Student: The target is an endonuclease domain-containing protein from Bacteroidia.

Target sequence: MKYSEIKARASELRKNQTPSEKLLWQNLRKHKLIGKKFLRQHPIVYESRGNEHFFFVPDFYCAQVKLAVELDGKIHEKTIERDTHRDSILNSMGIRIVRINNEELMDMDSVLKRIELALKQ

Starting nanobody, numbered sequentially along the chain: QVQLVESGGGLVQVGGSLRLSCVVSGSDLEYYRIGWYRQAPGKRREMVADITSKGRTNYAGSVKGRFTISRDNAKKTSYLQMNNVKPEDTGVYYCRLDAYGTYWGQGTQVTVSS

Modelled complex:
Amino acid sequence: MKYSEIKARASELRKNQTPSEKLLWQNLRKHKLIGKKFLRQHPIVYESRGNEHFFFVPDFYCAQVKLAVELDGKIHEKTIERDTHRDSILNSMGIRIVRINNEELMDMDSVLKRIELALKQ
Amino acid sequence: QVQLVESGGGLVQVGGSLRLSCVVSGSDLEYYRIGWYRQAPGKRREMVADITSKGRTNYAGSVKGRFTISRDNAKKTSYLQMNNVKPEDTGVYYCRLDAYGTYWGQGTQVTVSS
Repeated sequence: MKYSEIKARASELRKNQTPSEKLLWQNLRKHKLIGKKFLRQHPIVYESRGNEHFFFVPDFYCAQVKLAVELDGKIHEKTIERDTHRDSILNSMGIRIVRINNEELMDMDSVLKRIELALKQ
Repeated sequence: QVQLVESGGGLVQVGGSLRLSCVVSGSDLEYYRIGWYRQAPGKRREMVADITSKGRTNYAGSVKGRFTISRDNAKKTSYLQMNNVKPEDTGVYYCRLDAYGTYWGQGTQVTVSS
């Protein structure tokens, strides 16, 4: 995917938030969680081949500690393989990924504690 | 460091039962989702079951009604009870913890024989 297409896709994702994204964002925005700044749908290029770029767009990203937060609804075998490969590359870049199922947001205090613990690592 | 160690794999007859355990060290289990995945030879790793920090369970359709996932936070352990096993349940079973990152165990082999 070309870089301009990456930027356009990220902008569309920011405009078309899911209910789960909106709910978690209300708790992360404005430095609410231990003073850390989160960006929504911030593209991270993890591999390039010529002018083709492979990118990861986490739901939320804290650059200060290189922590990405992903909200997952459903897991497929193709998703597992892609995520494992991508995560290995991202981990080599110093980026950690915390994955939270959408259903877990029913227990928001637990989710926020989990993210807080990750931020403090 | 966070480590996951699976155990309880082995040979089991069709229709039999087996209980897998995953012991987590280097982290509390309390706040984290933990799950079981499996990989048969030549196939992709697939989800079998997971359980949230509050005890909500999810199962792959192929194991629903036969397998039960559970957790014991005090022992930092997840269990996968496999009942009425079938030949297609053969594979390497992996524990996955979603904590400060995604952590995988080394896997334990389950072989279903007639």

Tutor: All structures and effects here are computed, not measured by experiment.

Student: What does p.Thr52Asn do in the binder's CDR2?

Tutor: It ranks far worse than the starting design, which remains our template, the best design so far. Thr52 rests against the target's Glu103 and Glu104, while with asparagine the binder cannot be placed reliably. Both side chains are polar, so the compact, branched shape of threonine may be what suits this spot.

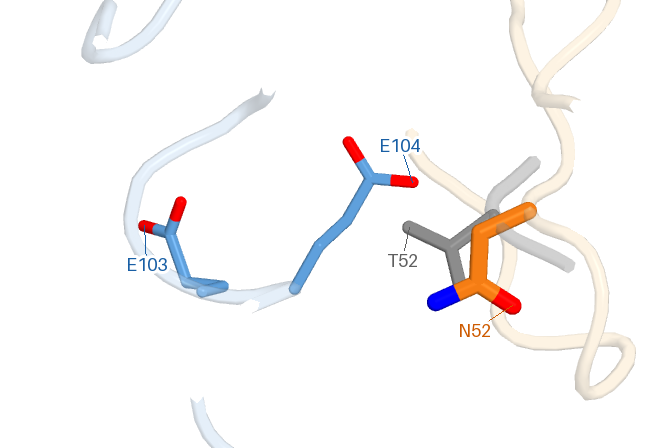
The p.Thr52Asn site, with the old side chain in gray, the new one in orange, and target residues Glu103 and Glu104 in blue. Throughout, dashed lines are the polar contacts of just the one model drawn; only those that persist from model to model count as bonds in the text.

Student: What about p.Tyr100Ser in CDR3?

Tutor: It is predicted to be beneficial, and this design becomes the template. Tyrosine lies against the target's Leu117, Ala118 and Gln121, around the end of a helix, and serine keeps only the Ala118 contact. Lost contacts do not explain a gain, though the ring may have been awkward to accommodate there.

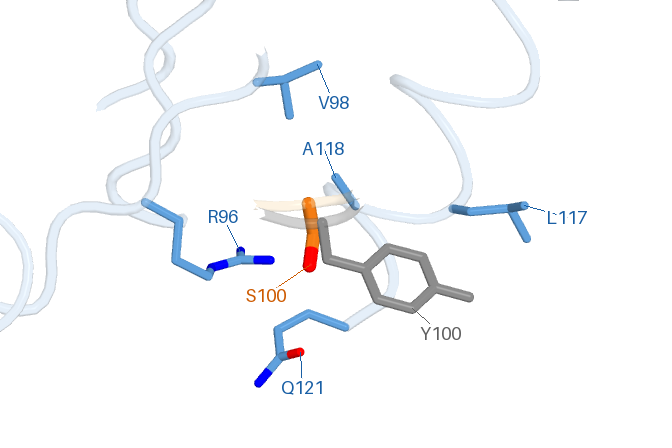
The p.Tyr100Ser substitution beside target residues Leu117, Ala118 and Gln121.

Student: With Ser100 in place, how does p.Tyr31Gly fare?

Tutor: This design ranks far worse. In the template, Tyr31 of CDR1 lies along a target helix, touching Ser110, Lys113, Arg114 and Leu117, with a backbone hydrogen bond to Arg114. Glycine leaves the binding mode uncertain. A tyrosine ring can cover leucine and the hydrocarbon stems of lysine and arginine, so losing that surface is a likely cause, perhaps along with a looser loop.

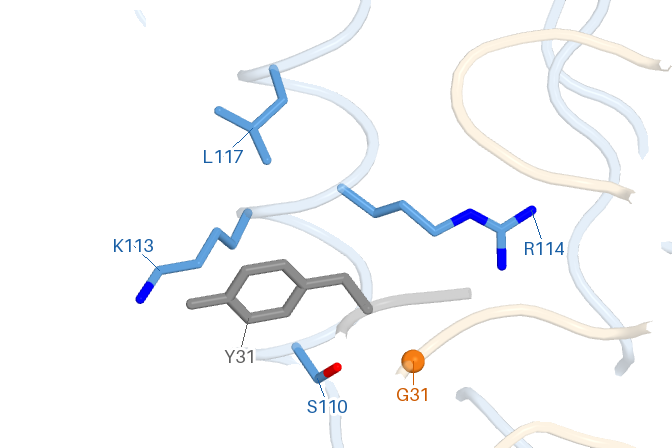
The p.Tyr31Gly substitution with target residues Ser110, Lys113, Arg114 and Leu117.

Student: And p.Gly101Lys in CDR3?

Tutor: The prediction is strongly deleterious. Gly101 only grazes Ile97 on a target strand, and the lysine design has no dependable placement. One possible reason is that it brings a positive charge near the target's Arg96.

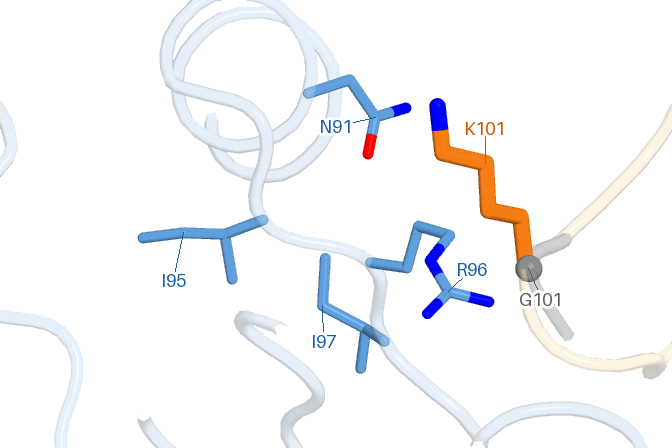
The p.Gly101Lys variant laid onto the template's pose, near target residues Asn91, Arg96 and Ile97.

Student: What happens with p.Asp50Ile in CDR2?

Tutor: It ranks far worse than the template. Asp50 sits close to the target's Glu103, and removing one of two neighboring negative charges might look helpful. Yet with isoleucine no convincing complex emerges. The contacts do not explain this, although aspartate might support the binder's own structure or suit these polar surroundings better than a hydrophobic branch.

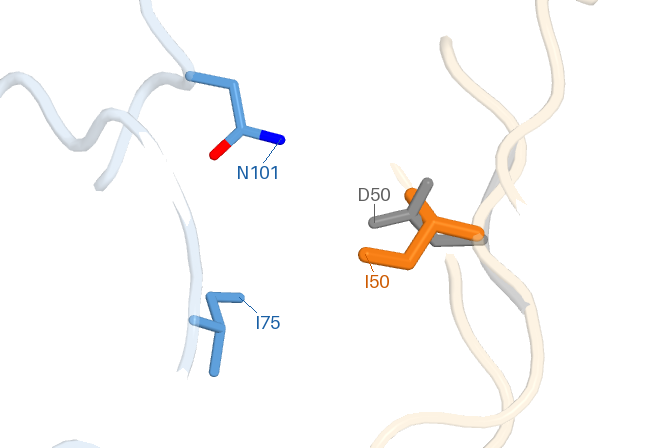
The p.Asp50Ile variant laid onto the template's pose, with target residues Ile75 and Asn101.

Student: Back at binder position 100, what does p.Ser100Leu give?

Tutor: A design that ranks far worse. Serine touches the target's Ala118, and leucine might seem a natural partner for that nonpolar residue, but the binder's position becomes uncertain. Size alone is an unlikely reason, since the larger tyrosine is accommodated in the starting design. Leucine's forked shape or lack of a hydroxyl may matter.

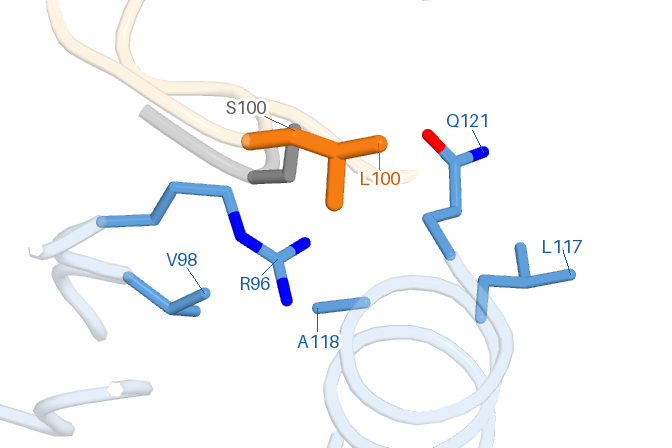
The p.Ser100Leu substitution near target residues Val98, Leu117, Ala118 and Gln121.

Student: How does p.Arg33Lys in CDR1 compare?

Tutor: It is predicted to be deleterious. Arg33 contacts the target's Asn101 and forms a salt bridge with Glu104, despite the nearby positive charge of target Arg114. Lysine hydrogen-bonds to Asn101 and still touches Glu104, but the salt bridge disappears, as does the contact between binder Thr52 and Glu104. Keeping the charge seems insufficient without arginine's reach and broad guanidinium group.

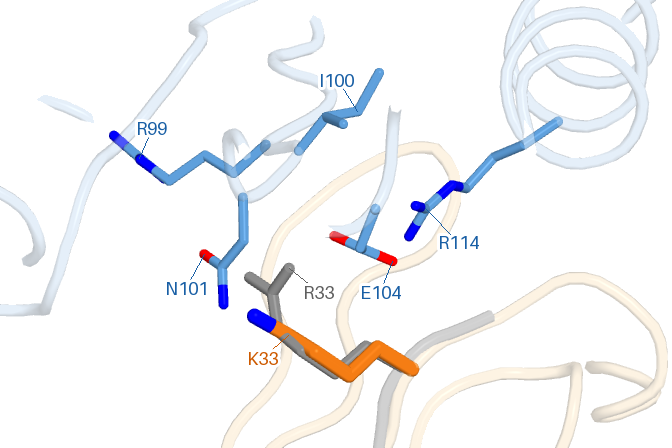
The p.Arg33Lys substitution among target residues Asn101, Glu104 and Arg114.

Student: What is the effect of p.Arg56Leu in CDR2?

Tutor: The design ranks far worse. Arg56 leans on the target's Met106, whereas leucine contacts Glu103 instead. Arginine offers a long stem to the methionine and a positive tip to an acidic neighborhood. Leucine puts a purely nonpolar group beside a carboxylate, probably a poorer match.

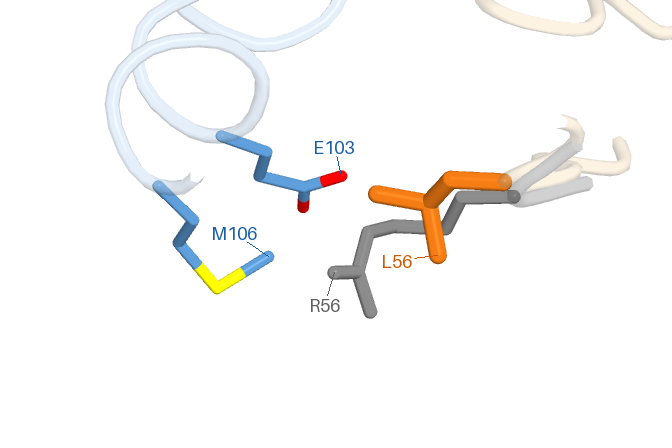
The p.Arg56Leu substitution with target residues Glu103 and Met106.

Student: And p.Ser100Asn?

Tutor: Asparagine is predicted to be strongly deleterious. Where serine sits against the target's Ala118, this design gives no trustworthy arrangement from which to read contacts. Polarity alone therefore seems insufficient. Asparagine and leucine have similar forked shapes and both lack the hydroxyl of serine and tyrosine, but these designs cannot separate the two explanations.

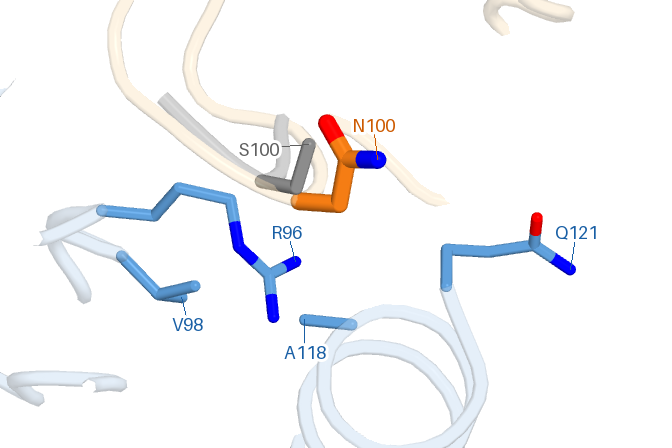
The p.Ser100Asn substitution near target residues Val98, Ala118 and Gln121.

Student: What comes of p.Ser53Val in CDR2?

Tutor: It ranks far worse. Ser53 only brushes the target's Ser110, yet with valine the complex is poorly defined. A light contact need not mean spare room: valine adds a branch and removes a hydroxyl, and either could be costly beside this polar part of the helix.

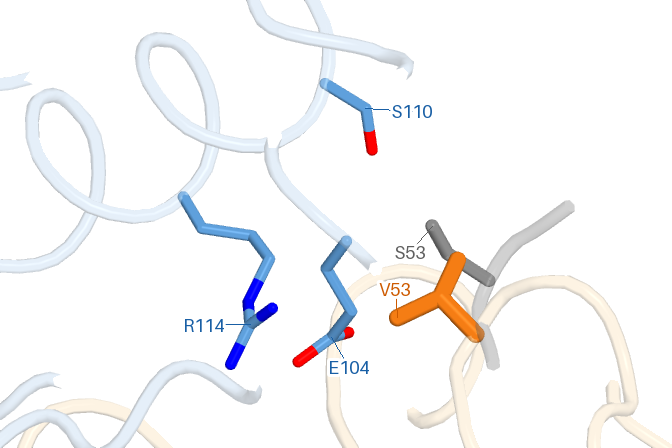
The p.Ser53Val substitution with target residues Glu104, Ser110 and Arg114.

Student: How about p.Asn58Leu, also in CDR2?

Tutor: That is predicted to be highly deleterious. Asn58 hydrogen-bonds to the target's Glu103, and the leucine design finds no reliable fit. Leucine is about the same size but has no side-chain donor to offer a carboxylate, which suggests that this position needs polar character.

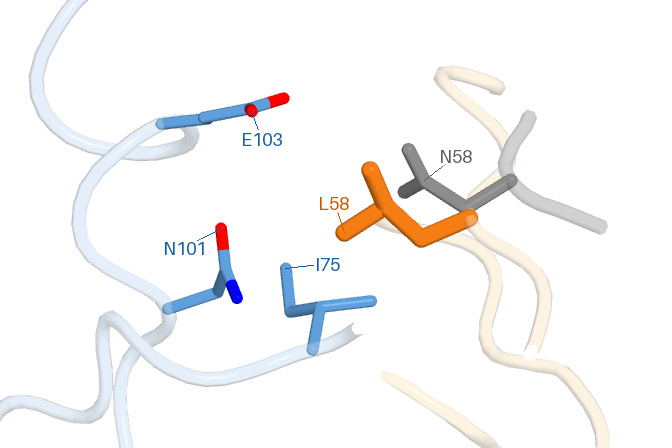
The p.Asn58Leu substitution with target residues Ile75, Asn101 and Glu103.

Student: What does p.Tyr31Thr do?

Tutor: It ranks far worse than the template. Tyrosine's contacts along the target helix, from Ser110 to Leu117, give way to an uncertain placement. Threonine has a hydroxyl and is much less flexible than glycine, so the shared problem is probably the missing ring.

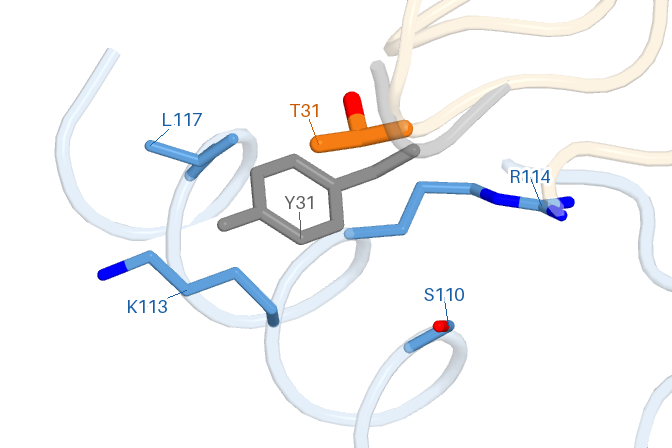
The p.Tyr31Thr variant laid onto the template's pose, with target residues Ser110, Lys113, Arg114 and Leu117.

Student: And p.Gly101Met?

Tutor: This design ranks better and becomes the template, carrying Ser100 and Met101. Glycine's faint contact with target Ile97 is replaced by methionine lying against target Arg96. A flexible, uncharged chain can settle along an arginine's stem. Lysine is similarly long but ranks far worse, which points to its charge, more than its bulk, as the difficulty.

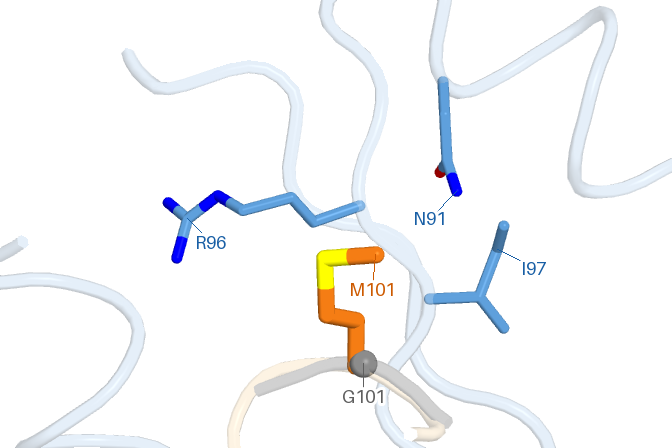
The p.Gly101Met substitution beside target residues Asn91, Arg96 and Ile97.

Student: On that template, what about p.Asp98Glu in CDR3?

Tutor: It is predicted to be neutral, and Asp98 stays. Both residues make only marginal contact with the target's Arg99 and Arg114. The negative charge near those arginines is preserved, and the extra methylene appears to add nothing useful.

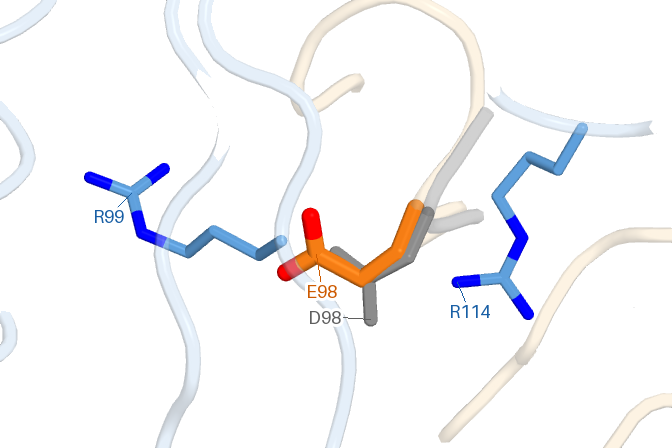
The p.Asp98Glu substitution with target residues Arg99 and Arg114.

Student: How does p.Arg96Trp fare, at the binder's own Arg96?

Tutor: It ranks far worse. This CDR3 arginine lies near the like charge of target Arg99. Tryptophan removes that pairing, but the binder no longer docks in a credible way. The bulky ring may not fit, or arginine may help shape the loop; the contacts do not settle it.

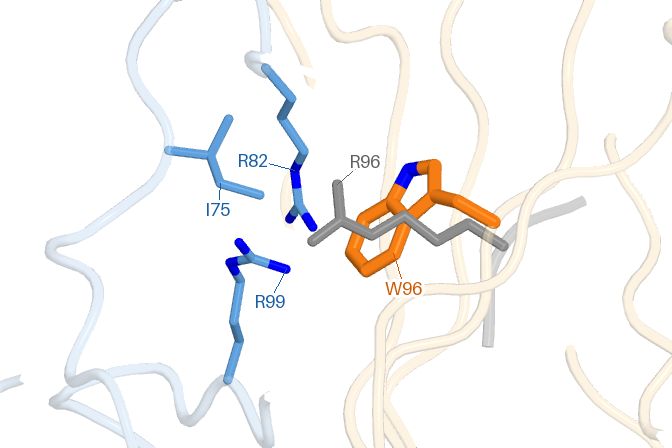
The binder's p.Arg96Trp substitution with target residues Ile75, Arg82 and Arg99.

Student: What happens with p.Tyr32Ala in CDR1?

Tutor: The substitution is predicted to be beneficial, and it joins Ser100 and Met101 in the template. Tyr32 presses against the target's Arg114, which alanine hardly reaches. Meanwhile, binder Ser53 gains a hydrogen bond to target Ser110. Removing the ring may let the neighboring loop sit better against the helix, using a hydroxyl that valine at position 53 would not supply.

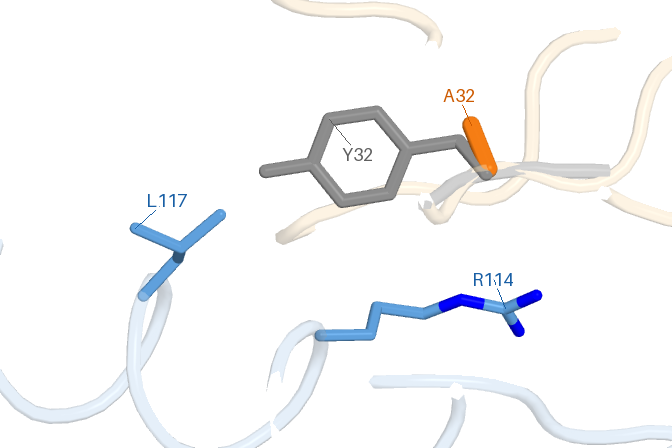
The p.Tyr32Ala substitution beside target residues Arg114 and Leu117.

Student: And p.Asn58His?

Tutor: It ranks about the same, so the template keeps Asn58. The hydrogen bond to target Glu103 is lost, and histidine makes no persistent target contact. That bond thus appears dispensable, at least in this template. Leucine's poor result may owe more to placing a hydrophobic group in polar surroundings.

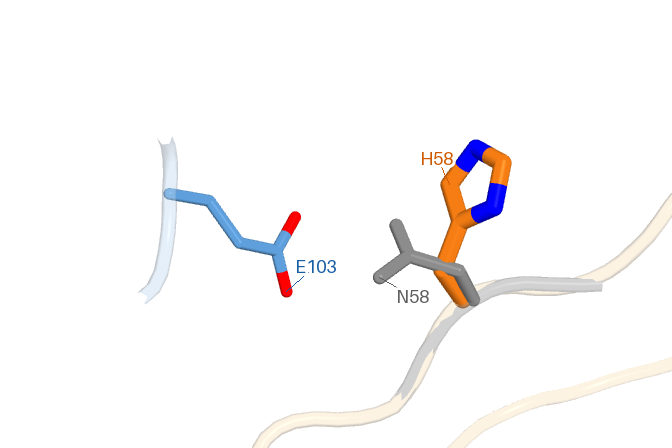
The p.Asn58His substitution with target residue Glu103.

Student: What does p.Tyr31Arg give?

Tutor: A strongly deleterious prediction. Tyrosine's packing on the helix is exchanged for an unresolved binding mode. Arginine is large, but it lacks an aromatic ring and would bring positive charge toward the target's Lys113 and Arg114. Together with glycine and threonine, it suggests a need for a broad, uncharged ring.

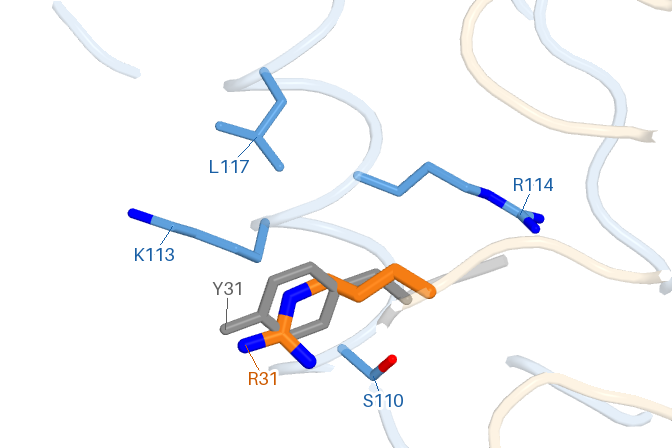
The p.Tyr31Arg substitution with target residues Ser110, Lys113, Arg114 and Leu117.

Student: Which design is best overall?

Tutor: The one carrying p.Tyr32Ala/p.Tyr100Ser/p.Gly101Met. It ranks far better than the starting design, and its interface is predicted with confidence.

Final sequence: QVQLVESGGGLVQVGGSLRLSCVVSGSDLEYARIGWYRQAPGKRREMVADITSKGRTNYAGSVKGRFTISRDNAKKTSYLQMNNVKPEDTGVYYCRLDASMTYWGQGTQVTVSS

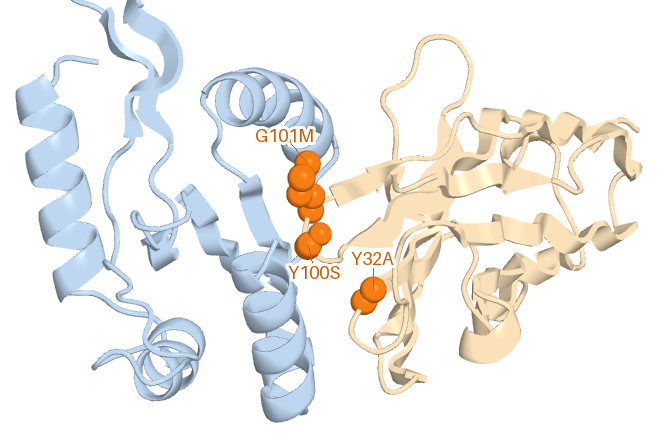
The final complex, with the target in pale blue, the binder in pale orange and the side chains from p.Tyr32Ala/p.Tyr100Ser/p.Gly101Met as orange spheres.

Student: So what does this target want from a binder?

Tutor: Along the target helix from Ser110 to Ala118, the predictions favor the binder's Tyr31 ring with small side chains elsewhere. These are Ala32, Ser53 bonded to target Ser110, and Ser100, which touches target Ala118 and now hydrogen-bonds to Gln121. Beside the target's Arg96, they favor the flexible, uncharged Met101.

At the target's acidic patch, they favor arginines and polar residues. Binder Arg33 pairs with Glu104, compact Thr52 rests on the same glutamate, and Arg56 contacts Met106 and, in the final design, forms a salt bridge with Asp107. Binder position 58 accepts asparagine or histidine, and position 98 either acidic residue. Other modelled contacts go untested, including binder Tyr37 and Trp104 against target Ile80, and binder Thr102 bonded to target Arg99.

The predictions disfavor losing the ring at binder position 31, lysine at 33 or 101, asparagine at 52, leucine or asparagine at 100, and branched hydrophobic residues at 50, 53, 56 or 58. They also favor keeping the binder's Asp50 and Arg96 over the hydrophobic replacements tried, even though each sits near a like charge on the target.